Client: The target is the bacterial flagellar assembly factor FliW: MSMPKQSQQPATGSLEVAPGREPVEIVFPFGLVGCPEWRRFAFVAPDEAPGLAVLQSLDNEGVAFVLVEVEDLVPDFLATLSPEDLGLLQALGLGRDPSVRLYCTLSVHADDSVTANLLGPLVLDFGRGCGSQVVLSGSPWSTRHPVAPAGK

The starting minibinder is: MSRNATIHFSPPFSIEVEDADDEEYSALYQIAYFLRLFYREWKEEGLSEDEVFGKFVRFLESVFSVLLGIEDYELERLSDGSYNLYVKFRR

This is the structural model for those sequences.
């Protein structure tokens, strides 16, 4: 058994529970904030770009997100959170279950700057195949945290 | 507005996105932006141009395997060491 699974019995030949190169389906039971109908997604994390991933809606083909693992942008991110916000993430398994990871979406603006939504990150549970967008209301983080400056 | 768009980038440092609408531009720019970042890392690690090309191909195969808005794509390595990425969007 090479990797543990959340809520598991040992299984011979278990698939890797952490994100990998093969696409997987992730279901958001409550959708995304403001878009409860966007529930089914395809997720891929290319080996060539560690910490970067893509999340494509299977409910709306025109909707896709580039994701970056939050720890890659803000080392020690959990230490910045209020006890209430930290508790929300931990209740979803973050920091306890290695199959649960925290991502944020990126946005490109008219001036070619790139920002990350650190106020409403995505908790992805690869062991269960589900995800949640959590709004960290007590957090000092914003929906437009700078990642790349204007490129022109 | 064209059904096809082209990303031209001249490693290691420039990205140009042509013939894309705003939504297409956003998607392609994010992809091109990260390719440029990883290009720099790979060259610092000592990878050859052939190895970098292989990495680009694998990266694009992975990302475009899940993007439903992309109908087809082709990556061309040019003789001057730059790249064109041709993307056909589903419209």
């Amino acid at each position: 058994m090479s990797m543990p699974k959340q809520s598991q019995q040992p299984a011979t030949g278990s698939l890797e529970v952490a994100p990998g190169r093969e696409p997987v389906e992730i279901v958001f039971p409550f959708g995304l904030v403001g878009c409860p109908e966007w529930r089914r997604f395809a997720f891929v994390a290319p080996d060539e770009a560690p910490g970067l991933a893509v999340l494509q809606s299977l409910d709306n083909e025109g909707v896709a997100f580039v994701l970056v693992e939050v720890e890659d942008l803000v080392p020690d991110f959990l230490a910045t959170l209020s006890p209430e916000d930290l508790g929300l993430l931990q209740a979803l398994g973050l920091g306890r279950d290695p199959s649960v990871r925290l991502y944020c979406t990126l946005s490109v603006h008219a001036d070619d700057s790139v920002t990350a939504n650190l106020l409403g990150p995505l908790v992805l549970d690869f062991g269960r195949g589900c995800g949640s967008q959590v709004v960290l209301s007590g957090s000092p983080w914003s929906t437009r945290h700078p990642v790349a400056p204007a490129g022109k | 507005m064209s059904r096809n768009a082209t990303i031209h980038f001249s490693p290691p440092f420039s990205i140009e996105v042509e013939d894309a609408d705003d939504e297409e531009y956003s998607a392609l720019y994010q992809i091109a932006y990260f390719l440029r970042l990883f290009y720099r890392e790979w060259k610092e690690e000592g990878l050859s141009e052939d190895e970098v090309f292989g990495k680009f191909v694998r990266f694009l195969e992975s990302v475009f395997s899940v993007l439903l808005g992309i109908e087809d794509y082709e990556l061309e390595r040019l003789s001057d060491g730059s790249y064109n990425l041709y993307v056909k969007f589903r419209r």

Consultant: Every structure and binding outcome here is a computed prediction, not a measurement.

Client: Suppose E18V+A27F goes into the binder. What happens to binding?

Consultant: It is predicted to improve. On helix 1, A27 has no lasting contact, while F27 reaches target V54, A64, F65 and V66. Position 18 stays off the interface, so covering this hydrophobic patch is the likelier cause. This mutant becomes the template, which is replaced only when a mutant improves on it.

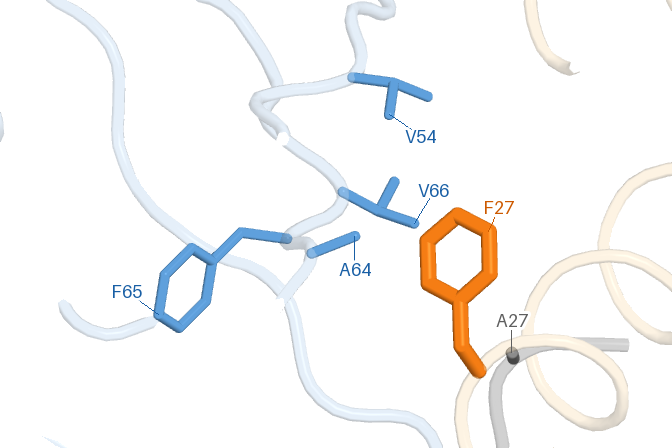
A27F beside target V54, A64, F65 and V66, with the old side chain gray, the new one orange and target residues blue. In every panel, a dashed line is a polar contact in that particular model; the text goes by what most predictions agree on, which may be fewer bonds.

Client: I31A+E41K would impair recognition of the target. True?

Consultant: True, predicted recognition falls sharply. Trimming I31 removes its packing against target V66, and K41 loses a faint touch on target M3. The lost packing, the charge reversal or both may matter.

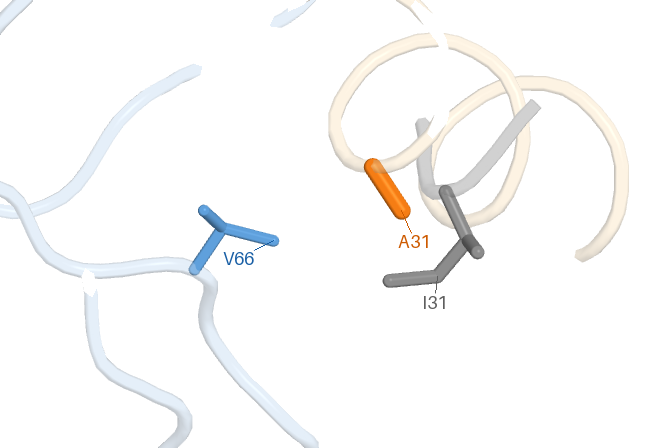
I31A beside target V66.

Client: Your verdict on F34R+R58M: help, hindrance or neither?

Consultant: A major predicted hindrance, with no reliable bound structure. In the template, F34 lies against target M1, L52, V66 and L106, a greasy setting ill suited to arginine. R58 hydrogen-bonds to the target's R21 backbone and forms a salt bridge with its E48; methionine's side chain can do neither.

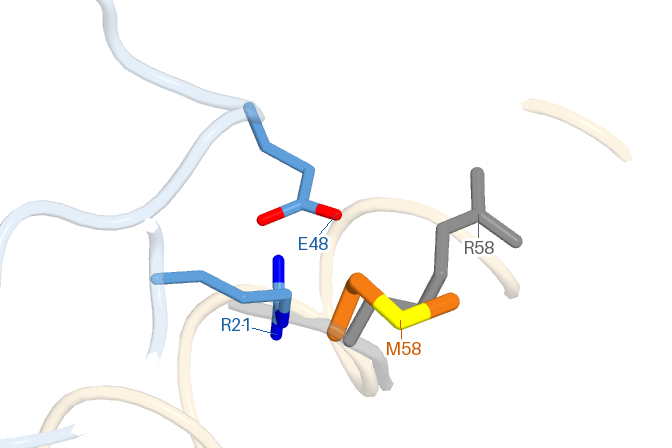
R58M overlaid on the template's pose, near target R21 and E48.

Client: What if the binder carries F59Q+V66T?

Consultant: Predicted binding weakens greatly, and the binder's placement is uncertain. On the template's helix 2, F59 meets target P46, A49 and L52, while binder V66 meets target P23, A42 and V44. Both mutations put polar groups against nonpolar surfaces, which is probably costly.

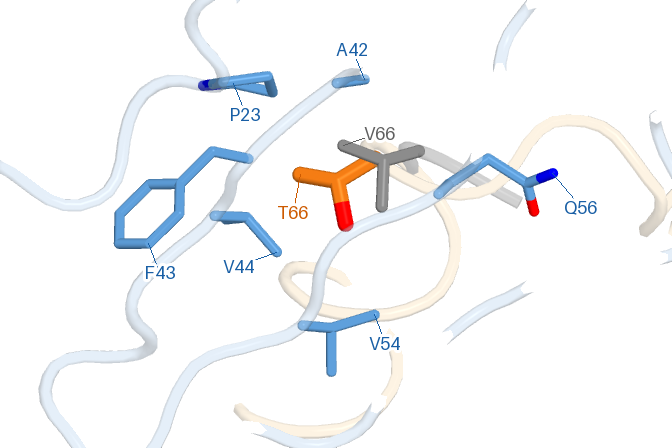
V66T overlaid on the template's pose, near target P23, A42 and V44.

Client: E23D+F34M+F59M would impair recognition. True?

Consultant: Not true; predicted recognition holds steady, and the template stays. M59 keeps the partners of F59, M34 meets target L52 and V68, and binder F38 gains target L52. Position 23 remains out of contact. Flexible, hydrophobic methionine seems an adequate substitute for both rings.

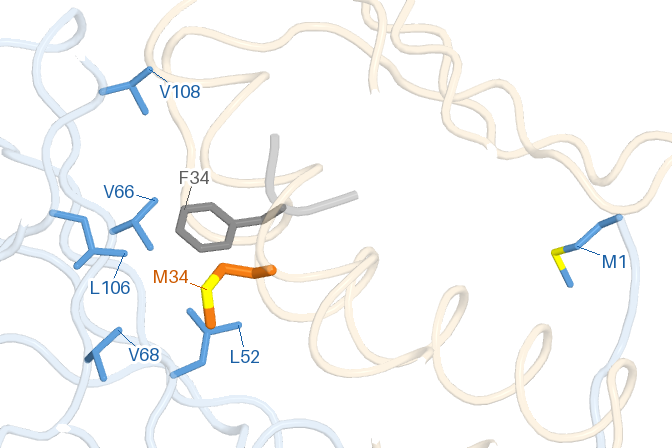
F34M among target L52, V66, V68 and L106.

Client: Is Q30Y+R58E a help, a hindrance or neither?

Consultant: A severe hindrance in the model, which finds no dependable arrangement. Tyrosine adds bulk where Q30 rests on target V108, and E58 puts a negative charge where R58 pairs with target E48. Crowding and repulsion are both plausible.

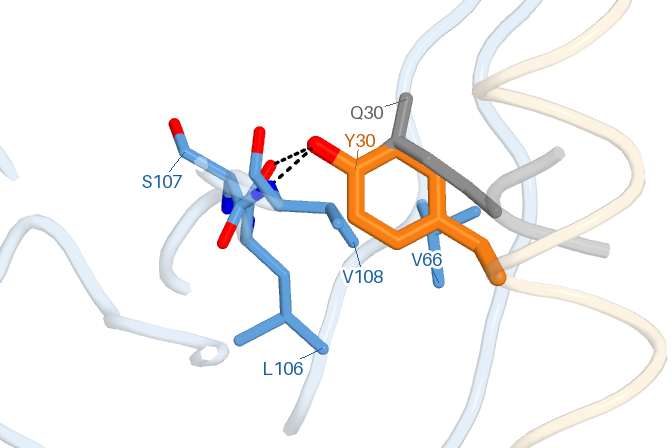
Q30Y near target V66, L106, S107 and V108.

Client: Suppose we introduce E23V+L37M. What happens?

Consultant: Little change is predicted, so neither is kept. V23 grazes target G62, and M37 loses a marginal contact with target M1. Binder F38 gains target P50 and binder G69 makes a backbone hydrogen bond with target E61, without evident benefit.

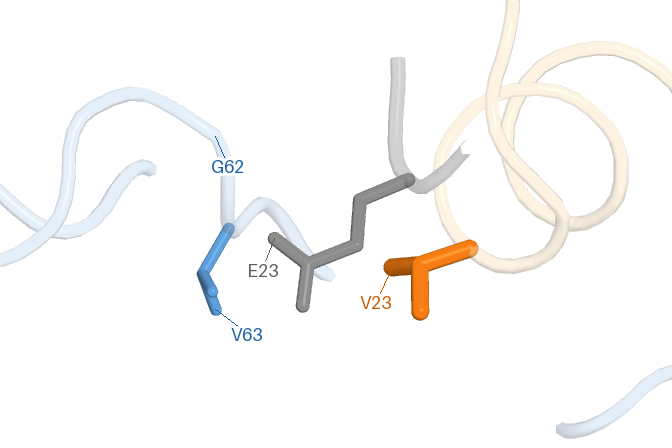
E23V near target G62 and V63.

Client: Is it true that Y29H+Y33R would impair recognition?

Consultant: True, modelled recognition declines. Position 29 trades packing on target V108 for target D112. R33 exchanges a light touch on target A148 for packing on target V114 and a hydrogen bond to that chain's D112 backbone. These gains may not repay the lost aromatic cover.

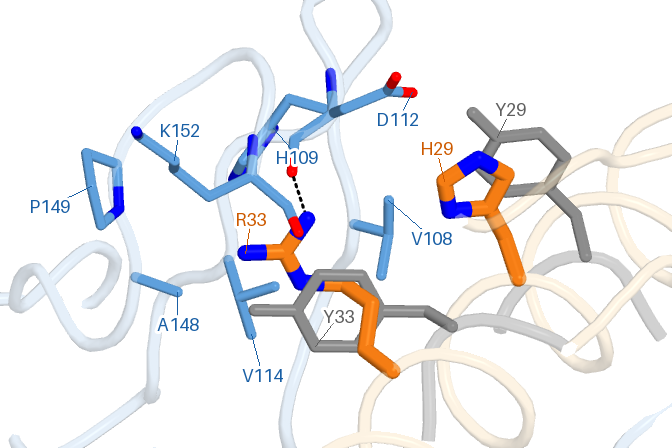
Y29H+Y33R near target V108, D112, V114 and A148.

Client: And your verdict on R58W+V66I?

Consultant: A large predicted hindrance. I66 adds target V54 and Q56 to valine's contacts. W58 lies against target M3, P4, R21 and E48 but loses arginine's hydrogen bond and salt bridge, which extra packing apparently cannot replace.

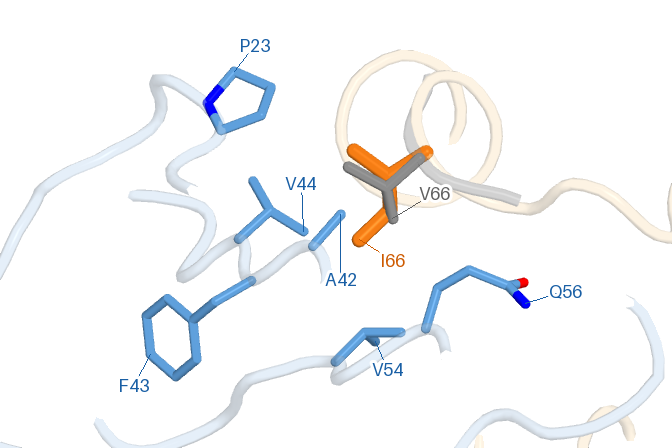
V66I among target P23, A42, V44, V54 and Q56.

Client: What would S26N+Q30E+V66I do to binding?

Consultant: It is expected to improve, and this becomes the template. E30 keeps its packing on target V108 and adds a hydrogen bond to that backbone. I66 extends to target F43, V54 and Q56, while N26 has no stable contact. The credit cannot be divided, but the result points to R58W as the previous mutant's problem.

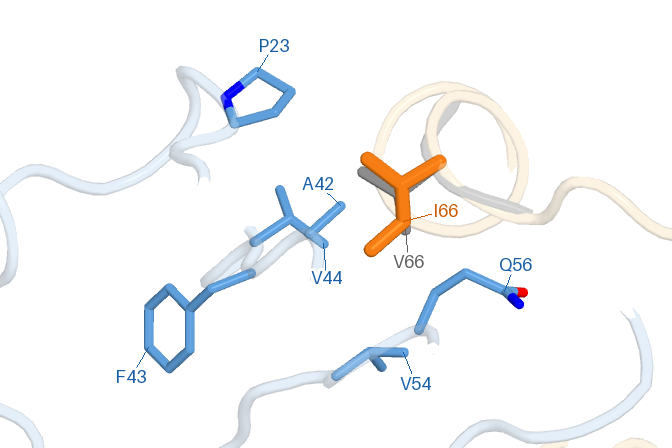
V66I beside target F43, V44, V54 and Q56.

Client: F27V+E30Y would impair recognition. True?

Consultant: True, and the predicted loss is large. Of the four target partners of F27, valine keeps only A64. Y30 gains packing on target V66, L106 and S107 and another backbone hydrogen bond. Uncovering the patch under F27 may outweigh that, though tyrosine could itself fit poorly.

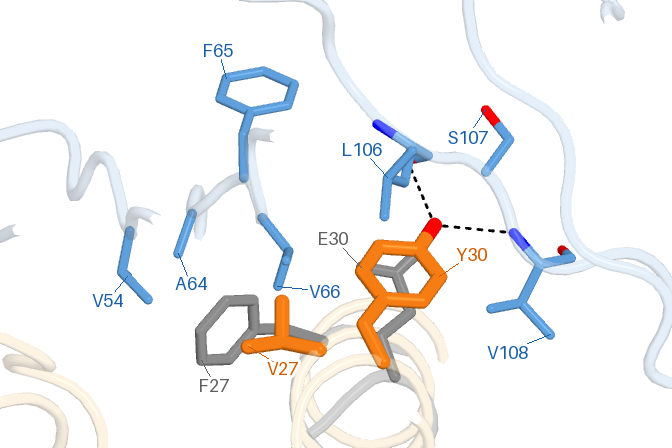
F27V+E30Y near target V54, A64, V66, L106 and V108.

Client: Does F34W+W42H help, hinder or neither?

Consultant: It hinders predicted binding badly. W34 keeps target L52 but shifts from target V66 and L106 to V68 and L73. H42 hardly reaches target E48, on which W42 rests. Binder Y33 and L37 gain contacts, but an oversized ring at 34 or lost cover at 42 may cost more.

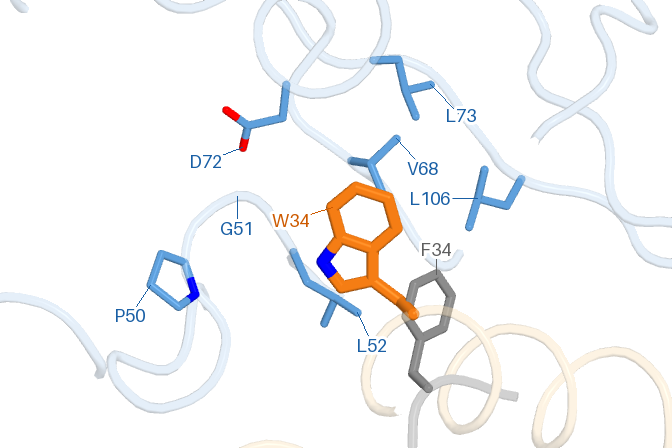
F34W among target L52, V68, L73 and L106.

Client: Suppose the binder takes F27E+E30Q+K55G. What follows?

Consultant: Much weaker predicted binding. E27 lets go of the hydrophobic patch, Q30 loses the hydrogen bond to target V108, and G55 gives up most contact with target E48. Charge at 27 is a likely culprit, and glycine may also loosen helix 2.

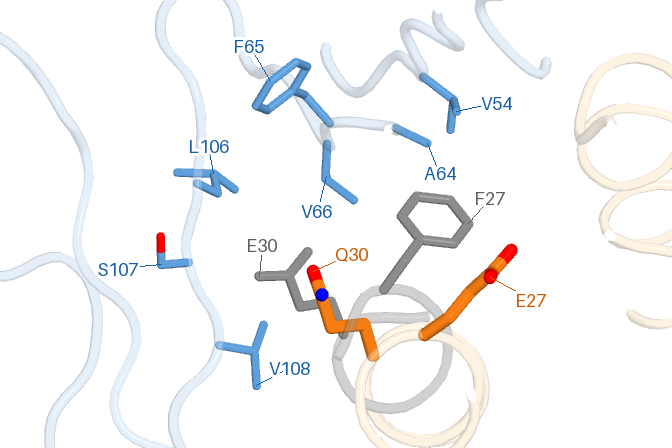
F27E+E30Q near target V54, A64, F65, V66 and V108.

Client: R36K+L67F would impair recognition. Is that so?

Consultant: Yes, computed recognition worsens. K36 loses arginine's salt bridge to target D112. F67 adds target A64, but binder F27 loses target F65 and V66, and binder L68 loses its backbone hydrogen bond with target Q56. The new ring may be displacing its neighbours.

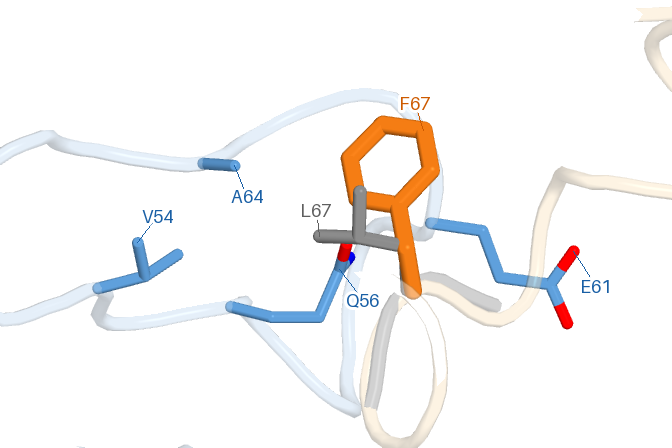
L67F near target V54, Q56, E61 and A64.

Client: How do you judge Y29R+E30V: help, hindrance or neither?

Consultant: A predicted help, and it becomes the template. R29 still packs on target V108, bonds to the target's H109 backbone, and turns a hydrogen bond with target D112 into a salt bridge. V30 gives up its hydrogen bond but nestles against target V66, L106 and V108. Each seems to suit its surroundings, though neither is tested alone.

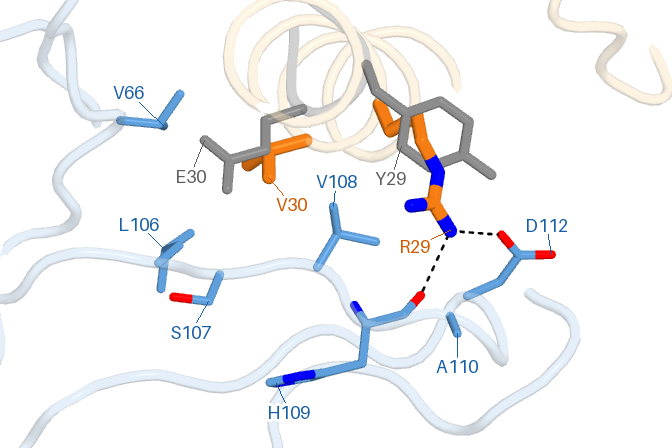
Y29R+E30V near target V66, L106, V108, H109 and D112.

Client: What happens with R29K+E41K+R91Q?

Consultant: Binding is predicted to drop steeply. K29 retains target V108 and the D112 salt bridge but loses the bond to target H109. Elsewhere, binder R36 and L67 lose packing. Positions 41 and 91 make no steady contact, so the contacts only partly explain so large a fall.

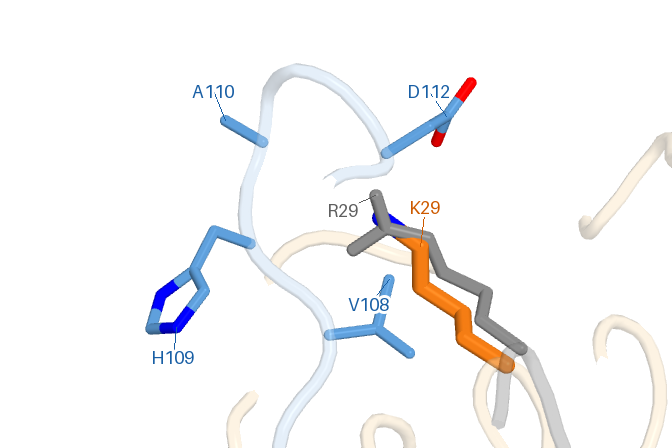
R29K near target V108, H109 and D112.

Client: V30E+W42F would impair recognition. True?

Consultant: True, a heavy loss is predicted. E30 regains the hydrogen bond to target V108 but brings charge against target V66, and F42 only brushes target E48. Binder N26 and R36 also lose packing. An earlier template tolerates glutamate at 30, so the smaller ring at 42 may share the blame.

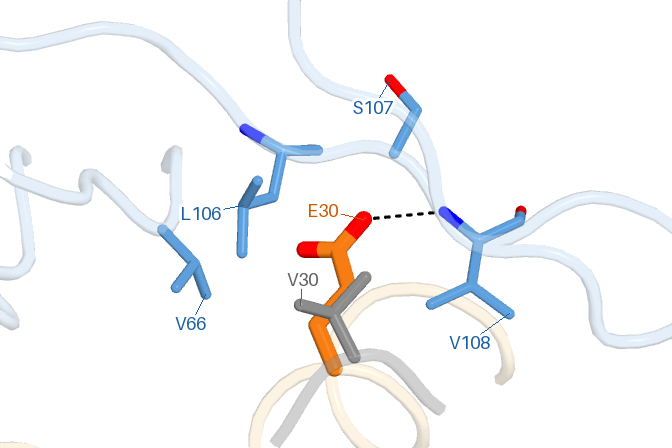
V30E near target V66, L106, S107 and V108.

Client: Which design comes out best overall?

Consultant: The one carrying E18V+S26N+A27F+Y29R+Q30V+V66I. Its interface is confidently modelled, and its predicted binding is far better than the starting design's.

Its sequence is: MSRNATIHFSPPFSIEVVDADDEEYNFLRVIAYFLRLFYREWKEEGLSEDEVFGKFVRFLESVFSILLGIEDYELERLSDGSYNLYVKFRR

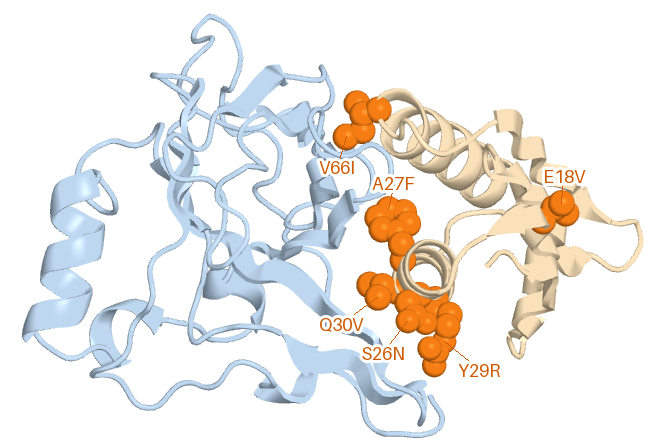
The final complex, with the target pale blue, the binder pale orange and side chains that differ from the start as orange spheres.

Client: What does FliW want from a binder?

Consultant: The predictions favor hydrophobic cover over its strands, though the mutations come in groups, so individual roles are inferred. On binder helix 1, that means phenylalanine at 27, valine at 30, isoleucine at 31, and phenylalanine or methionine at 34. On helix 2, it means phenylalanine or methionine at 59 and isoleucine at 66.

Around that core, they favor binder arginines at 29 and 58, which pair with target D112 and E48 and also hydrogen-bond to backbone, plus tryptophan at 42 against target E48. They disfavor shrinking 27 or 31, putting polar or charged groups at 27, 34, 59 or 66, enlarging 30, 34 or 67 with bulky rings, and replacing either arginine. E41K also merits caution, since both mutants carrying it are predicted to bind far worse.